Design review of a nanobody against the copper chaperone PCu(A)C

The starting design was a 119-residue nanobody, modelled against a site made mostly of strands on the copper chaperone PCu(A)C from unclassified Ignavibacteria. The complexes and the binding effects judged from them were all computed, not measured.

Target sequence: MFYFLSILFFFFQTNGKISVENQWIRNAGKGMNTAFFAEVKNNSSKTDTLYKVASPLARLVQVHETFEENGMMGMREAGKLEIKHDETLQLKPRSFHVMLIGLKKDLKEGQIGEVTLFFKHAGAIKVKAKVKNMIR

Starting design: QVQLVESGGGLVQPGGSLRLSCAASGRSFSNYFINWVRQPPGKGLEWVSGIIIILNISTYADSVEGRFTIIRDNDKKMVYLQMTSLKTEDTAVYYCARTDILGSEFVYEGQGTQVTVSS

The two are predicted to dock like this:
């Protein structure tokens, strides 16, 4: 005796999610540049891609990569960042981070800022981050 | 470590133009964010313009956007502030200041350069 089961294989595999944890923004004055830091974990069963970032806090918002070339430290806009199944992307100093370029207002310690991360599969994820002084 | 020295200030009439210079010395010039900040008479410091050297990305305060242009010259390790359509409100001591790659805090050690816009 055979029974026909619906083929739902693609679809229960999409139940995973992106989680964003330990997010914070360094305090800075109006017009200055600062950064958003976080840990971004892909809890889903397939690779996802961070392809865009946005925030109302700044004139320009980009993912940047810190790198070393010819013995000098540099920074460049990162391309799209893939995050594999169970992988955590570290957005931290001296690595990848979200730059907030040209702040529209002062960001003081204790305030809450909003950053949106755009993923190919998980979609847009709005996160709130506490503004902190520089971590020593 | 980079050290910054400002120059190019002077007396100018309203509507006039002036170009300030920021000379950088030391290594790793391109790793810094360079900013112009100013202190008007009897007031605190206010941010004017900034540039991310390595990306050539510049930003401006609303009060100067469209009138001031920040320009880099990597070969000479110079940043300029081209000021046009100057107003009496632009009268201030202008400082050029750096931040590290992470934009953590302003560092400026020059004496600044005086800009006076007066009839």
């Amino acid at each position: 005796m055979f029974y026909f089961l619906s083929i739902l294989f693609f679809f229960f595999q999409t139940n995973g999610k992106i989680s964003v944890e330990n997010q914070w923004i360094r305090n800075a004055g109006k017009g200055m540049n600062t950064a958003f830091f976080a840990e971004v974990k892909n809890n889903s069963s397939k690779t996802d891609t961070l392809y865009k970032v946005a925030s109302p806090l700044a004139r320009l918002v980009q993912v940047h990569e810190t790198f070393e070339e010819n013995g000098m430290m540099g920074m460049r806009e990162a391309g799209k960042l893939e995050i594999k199944h169970d992988e955590t992307l570290q957005l931290k100093p001296r690595s990848f981070h979200v730059m907030l370029i040209g702040l529209k207002k002062d960001l003081k310690e204790g305030q809450i800022g909003e950053v949106t991360l755009f993923f190919k599969h998980a979609g847009a994820i709005k996160v709130k981050a506490k503004v902190k002084n520089m971590i020593r | 470590q980079v050290q910054l020295v400002e120059s190019g200030g002077g007396l100018v009439q309203p509507g006039g133009s002036l170009r300030l210079s920021c000379a950088a010395s030391g290594r790793s010039f391109s790793n810094y964010f360079i900013n112009w900040v100013r202190q008007p008479p009897g007031k605190g410091l206010e941010w004017v313009s900034g540039i991310i050297i390595i990306l050539n990305i510049s930003t401006y305060a609303d009060s100067v956007e469209g009138r001031f242009t920040i320009i880099r010259d990597n070969d000479k390790k110079m940043v300029y502030l081209q000021m046009t359509s100057l107003k009496t409100e632009d009268t201030a001591v202008y400082y050029c200041a750096r931040t590290d790659i992470l934009g953590s805090e302003f560092v400026y050690e020059g004496q600044g350069t005086q800009v006076t816009v007066s009839s």

Numbering is sequential along each chain and follows no antibody scheme. The binder's N31, F33, I54, I101 and F106 lay against a methionine-rich surface formed by target M32, M73, M75 and M99. Binder I52 and I57 met target I101 and L60, while binder L102 and S104 rested on target R26. Target R59 formed salt bridges with binder D62 and E65 and a hydrogen bond with the backbone of binder Y60.

1. F33Y added a hydroxyl to a binder ring that lay against target N33, M75 and M99. Predicted affinity after the mutation stood above that of the starting design, and Y33 was carried forward. The tyrosine left both methionines but stayed on target N33 and hydrogen-bonded to its backbone. Binder W47 also reached target M32, and binder D62 reached target K30. The hydroxyl probably helped by pairing with an exposed stretch of target backbone.

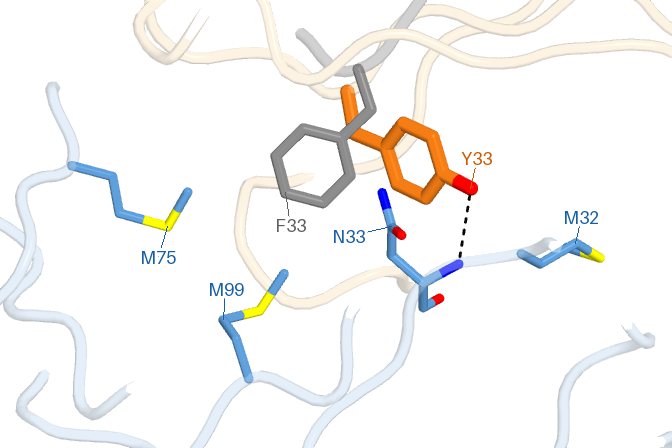
F33Y with target M32, N33, M75 and M99, showing the old side chain in gray, the new one in orange and target residues in blue. Dashes in these pictures mark polar contacts in a single prediction; the discussion ignores those that don't recur across predictions.

2. N31F+T59V replaced two polar binder residues. N31 had touched target M73 and hydrogen-bonded to its backbone, while T59 had bonded to the backbone of target G31 and touched G102. The binder ended up with far better predicted binding, and both mutations were kept. In a shifted pose, F31 spread across target F67, E69, M72, M73 and G74, and V59 met target R59, I101 and G102. Binder Y33 now bonded to the backbone of target G31. Broader nonpolar contact plausibly outweighed the lost hydrogen bonds, though neither mutation was tested alone.

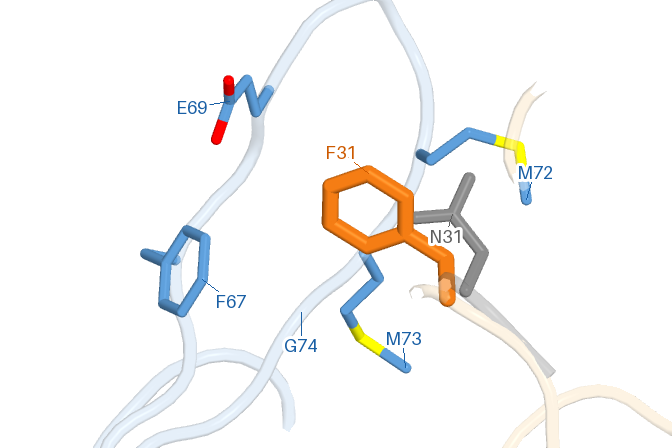
N31F with target F67, E69, M72, M73 and G74, the old binder laid onto the new pose.

3. G103N gave a side chain to a binder glycine that only grazed target R26, M32 and N33. Benchmarked against the best design so far, the variant ranked far lower for predicted binding and was dropped. The asparagine made little contact, and target N33 lost both its hydrogen bond to the backbone of binder I101 and its contact with binder L102. The loop may have depended on glycine's small size or backbone freedom.

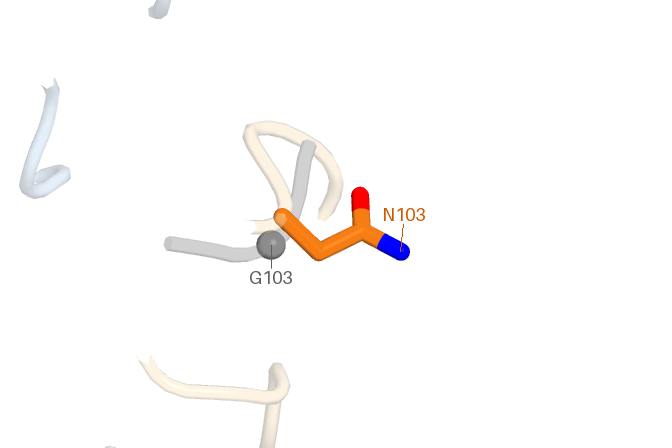
G103N, with no target residue near enough to be drawn.

4. L102D put an acid in place of a leucine that lay against target N33, T34, M75 and M99 and bonded through its backbone to target R26. Modelled binding suffered badly, so L102 stayed. The aspartate merely brushed R26, and binder F31, I54 and V59 also lost contacts. A short, charged side chain was probably a poor match for the methionines, even with an arginine nearby.

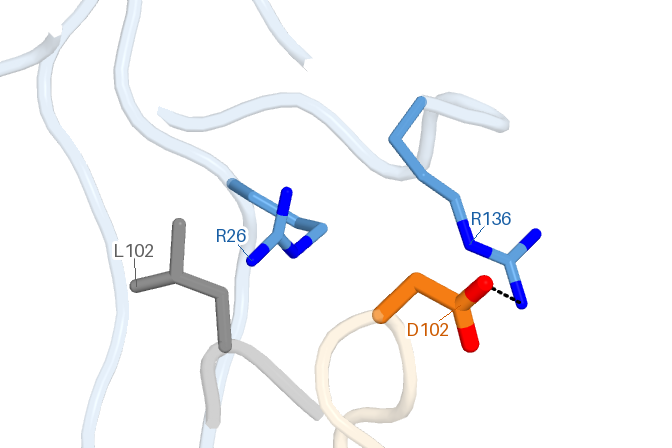
L102D with target R26 and R136, the old binder laid onto the new pose.

5. N35H+G103W enlarged two binder residues at the margin of contact, N35 near target G31 and G103 near target R26, M32 and N33. The pair seemed to hurt predicted binding severely and was discarded. The variant could not be placed reliably on the target, so contacts offered no explanation. Losing glycine again was a plausible cause, but the histidine may have contributed.

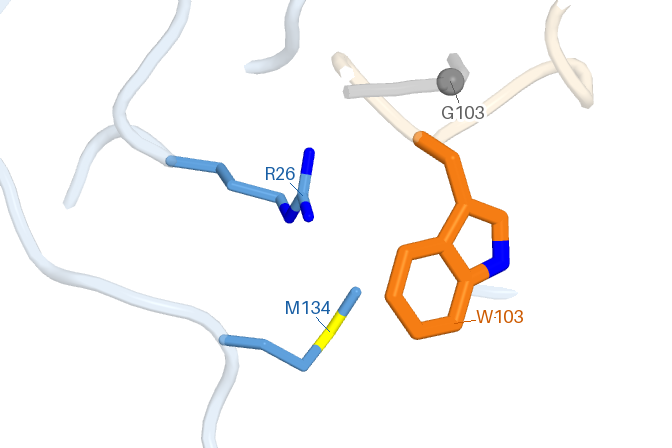
G103W with target R26 and M134.

6. L102Y put an aromatic ring where leucine had contacted target N33, T34, M75 and M99. Taken alone, it was predicted to bind far less tightly than the best design so far and was not kept. Tyrosine retained the backbone bond to target R26 and the M75 contact, reached A35 and hydrogen-bonded to H97, but left N33, T34 and M99. Together with L102D, this suggested that leucine's shape and nonpolar character both mattered.

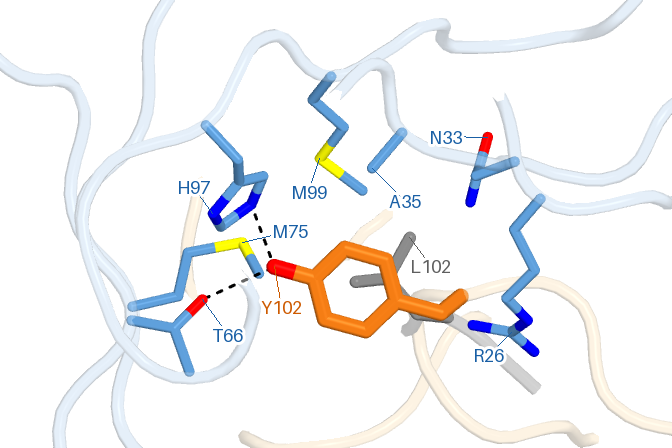
L102Y with target R26, N33, A35, M75, H97 and M99.

7. I54Y+I57L changed binder I54, which touched target F67, and binder I57, which touched target L60 and I101. Computed affinity afterwards stood far below that of the best design so far, and both isoleucines stayed. Y54 added contact with target G74 and M75 and bonded to the M75 backbone, whereas L57 kept target L60 but lost target I101. A poorer fit around that aliphatic patch may have been costly, although the two effects could not be separated.

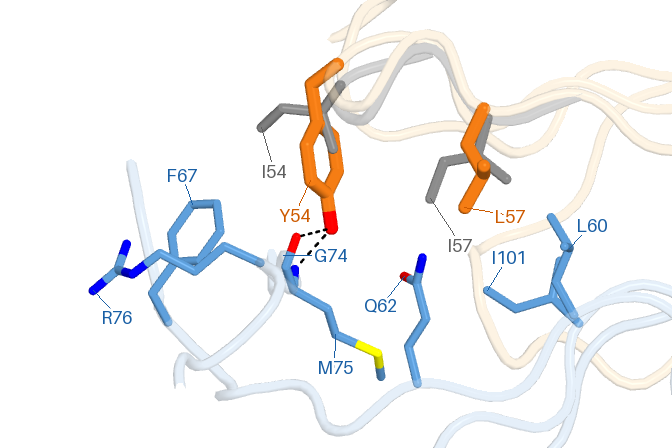
I54Y+I57L with target L60, F67, G74, M75 and I101.

8. F31Y added a hydroxyl to the binder ring covering target F67, E69, M72, M73 and G74. In the prediction, the binder ended up binding about as well as before, and F31 was retained. Tyrosine hydrogen-bonded to target E69 and stayed on M72 and G74, but lost F67 and M73. The polar gain apparently just offset the lost packing.

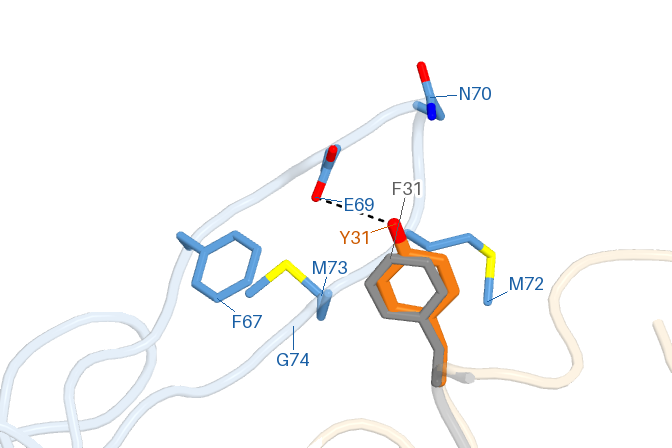
F31Y with target F67, E69, M72, M73 and G74.

9. S104R lengthened a binder residue that scarcely reached target M32. Against the best design so far, the variant ranked about equally for predicted binding and was not adopted. The arginine lay on target R26 and A28 and hydrogen-bonded to N133 and the backbone of M134. Repulsion from the like charge on R26 may have cancelled those gains.

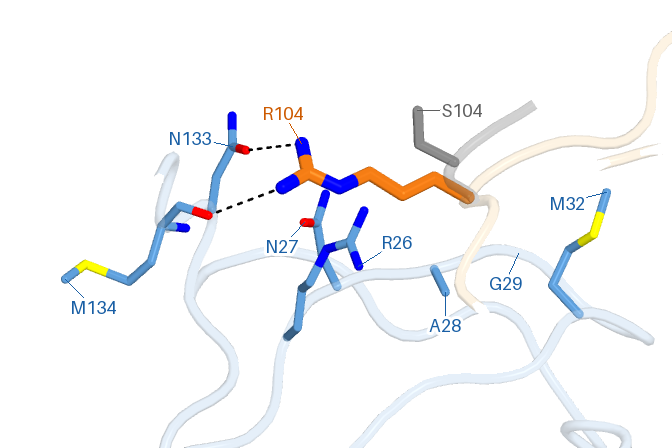
S104R with target R26, A28, M32, N133 and M134.

10. S28T+Y33F altered binder S28, which touched target M72, and removed the hydroxyl from binder Y33, which bonded to the backbone of target G31 and lay against M32 and N33. Predicted binding suffered greatly, and the pair was rejected. No dependable pose emerged. Loss of the hydroxyl was a reasonable suspect given trial 1, but the starting design had docked with F33, and the threonine could not be ruled out.

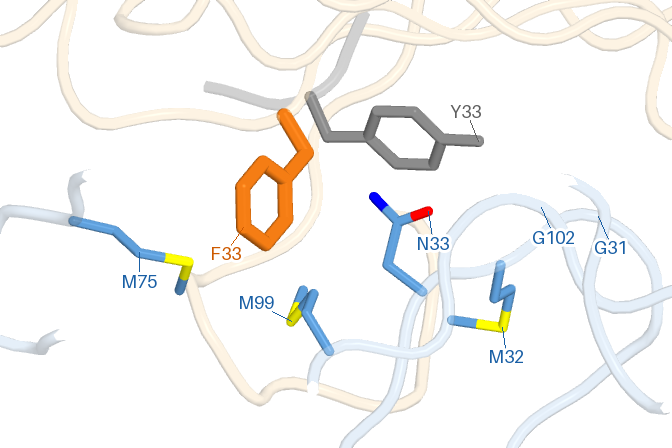
Y33F with target G31, M32, N33, M75 and M99.

11. S30R placed a long, positive side chain where serine had made no lasting contact with the target. It seemed to help modelled binding and was carried forward. The arginine formed a salt bridge with target E69, probably adding a favorable charge pair at little cost to the existing interface.

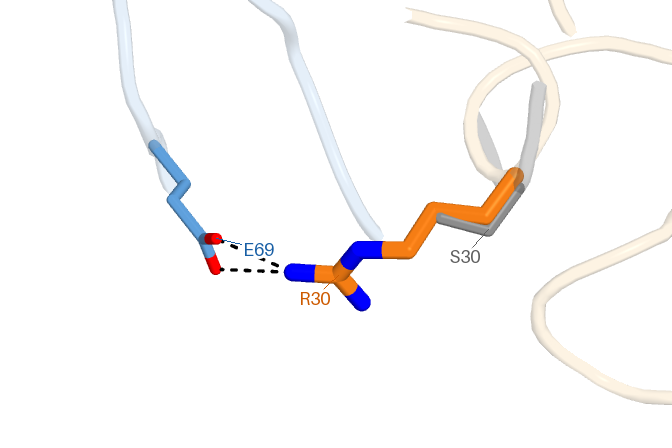
S30R with target E69.

12. I101L moved the side-chain branch of a binder residue that touched target M75 and bonded through its backbone to target N33. On its own, it was expected to bind less tightly than the best design so far, so isoleucine stayed. Leucine kept both interactions and added target G74, but neighboring binder L102 lost contact with target N33. Isoleucine's branching close to the backbone may have held the loop in a better position.

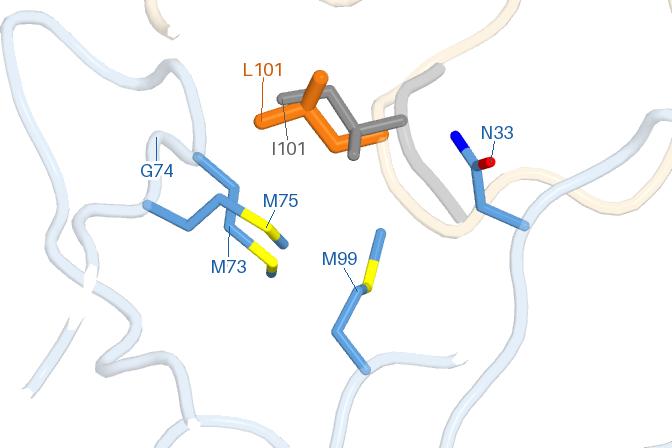
Binder I101L with target N33, M73, G74, M75 and M99.

13. Y33I+I57P replaced the tyrosine that engaged target G31, M32 and N33, and the isoleucine resting on target L60 and I101. Predicted affinity fell far below that of the best design so far, and neither mutation was kept. The pose was too uncertain to interpret. Isoleucine could not supply the tyrosine's hydrogen bond and proline might have distorted the backbone, so either could have been responsible.

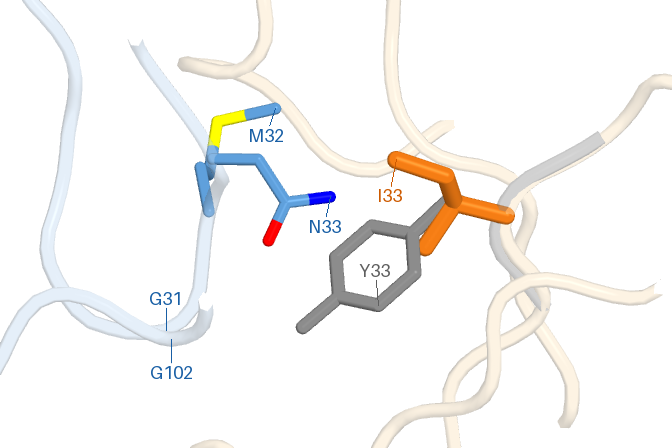
Y33I with target G31, M32, N33 and G102, the variant laid onto the earlier design's pose.

14. S28G+F106L trimmed binder S28, on target M72, and binder F106, on target M32. The binder ended up with better computed binding, and both mutations were carried forward. G28 only skimmed M72, while L106 still lay against M32. These contacts did not explain the gain, and neither mutation could be credited alone.

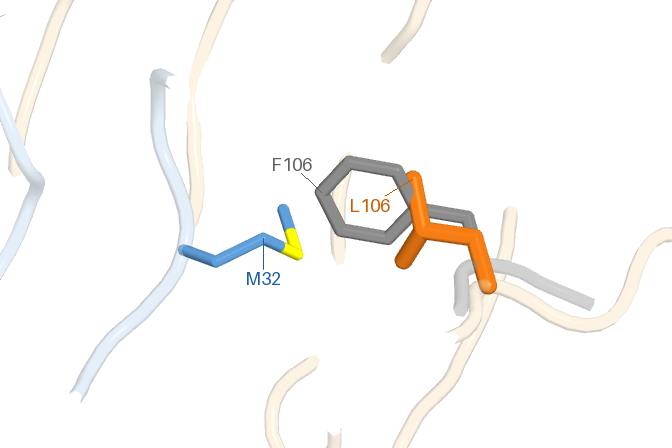
F106L with target M32.

15. V59Y put a large ring in place of the binder valine touching target R59 and G102. Compared with the best design so far, it ranked far lower for predicted binding and was dropped. The tyrosine touched target I101 and G102 and hydrogen-bonded to target N33. However, binder Y33 lost its bond to target G31, and binder I101 lost its backbone bond to target N33. The ring probably disrupted interactions worth more than those it added.

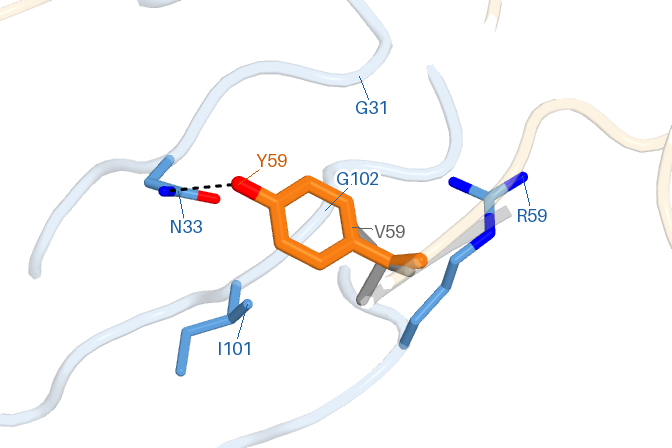
V59Y with target G31, N33, R59, I101 and G102.

The best design overall came from trial 14 and carried S28G+S30R+N31F+F33Y+T59V+F106L. It was predicted to bind far better than the starting design, with a confidently modelled interface.

Final design: QVQLVESGGGLVQPGGSLRLSCAASGRGFRFYYINWVRQPPGKGLEWVSGIIIILNISVYADSVEGRFTIIRDNDKKMVYLQMTSLKTEDTAVYYCARTDILGSELVYEGQGTQVTVSS

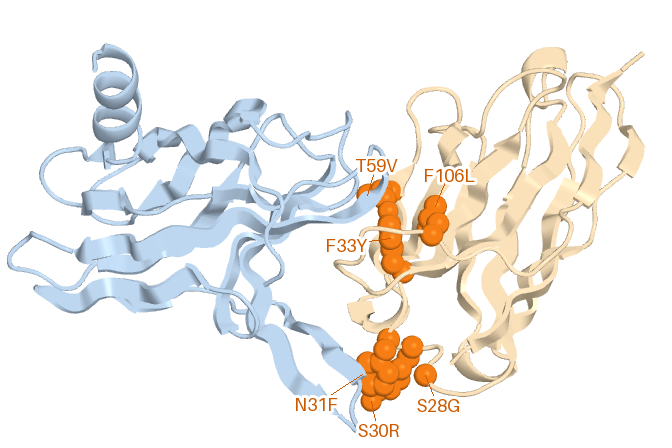
The whole final complex, with the target pale blue, the binder pale orange and side chains that differ from the start as orange spheres.

The predictions favored a binder that combined close nonpolar packing with hydrogen bonds to the target stretch from G31 to N33. Those bonds came from tyrosine at binder position 33 and the backbone of binder I101. The loop over target M75 and M99 fared best with isoleucine at 101, leucine at 102 and glycine at 103. An aromatic ring at binder position 31, either phenylalanine or tyrosine, suited the surface around target M72 and G74, and arginine at binder position 30 complemented target E69. Compact aliphatic residues at binder positions 54, 57 and 59 fitted against target F67, L60, I101 and G102, although the support for them, as for binder G28 and L106, came largely or wholly from paired mutations.

The predictions argued against an acid or a ring at binder position 102, a side chain at 103, bulk at 59 and loss of the hydroxyl at 33. A positive charge beside target R26 brought no net benefit, and new hydrogen bonds were not favored when they came at the expense of the established contacts around target N33.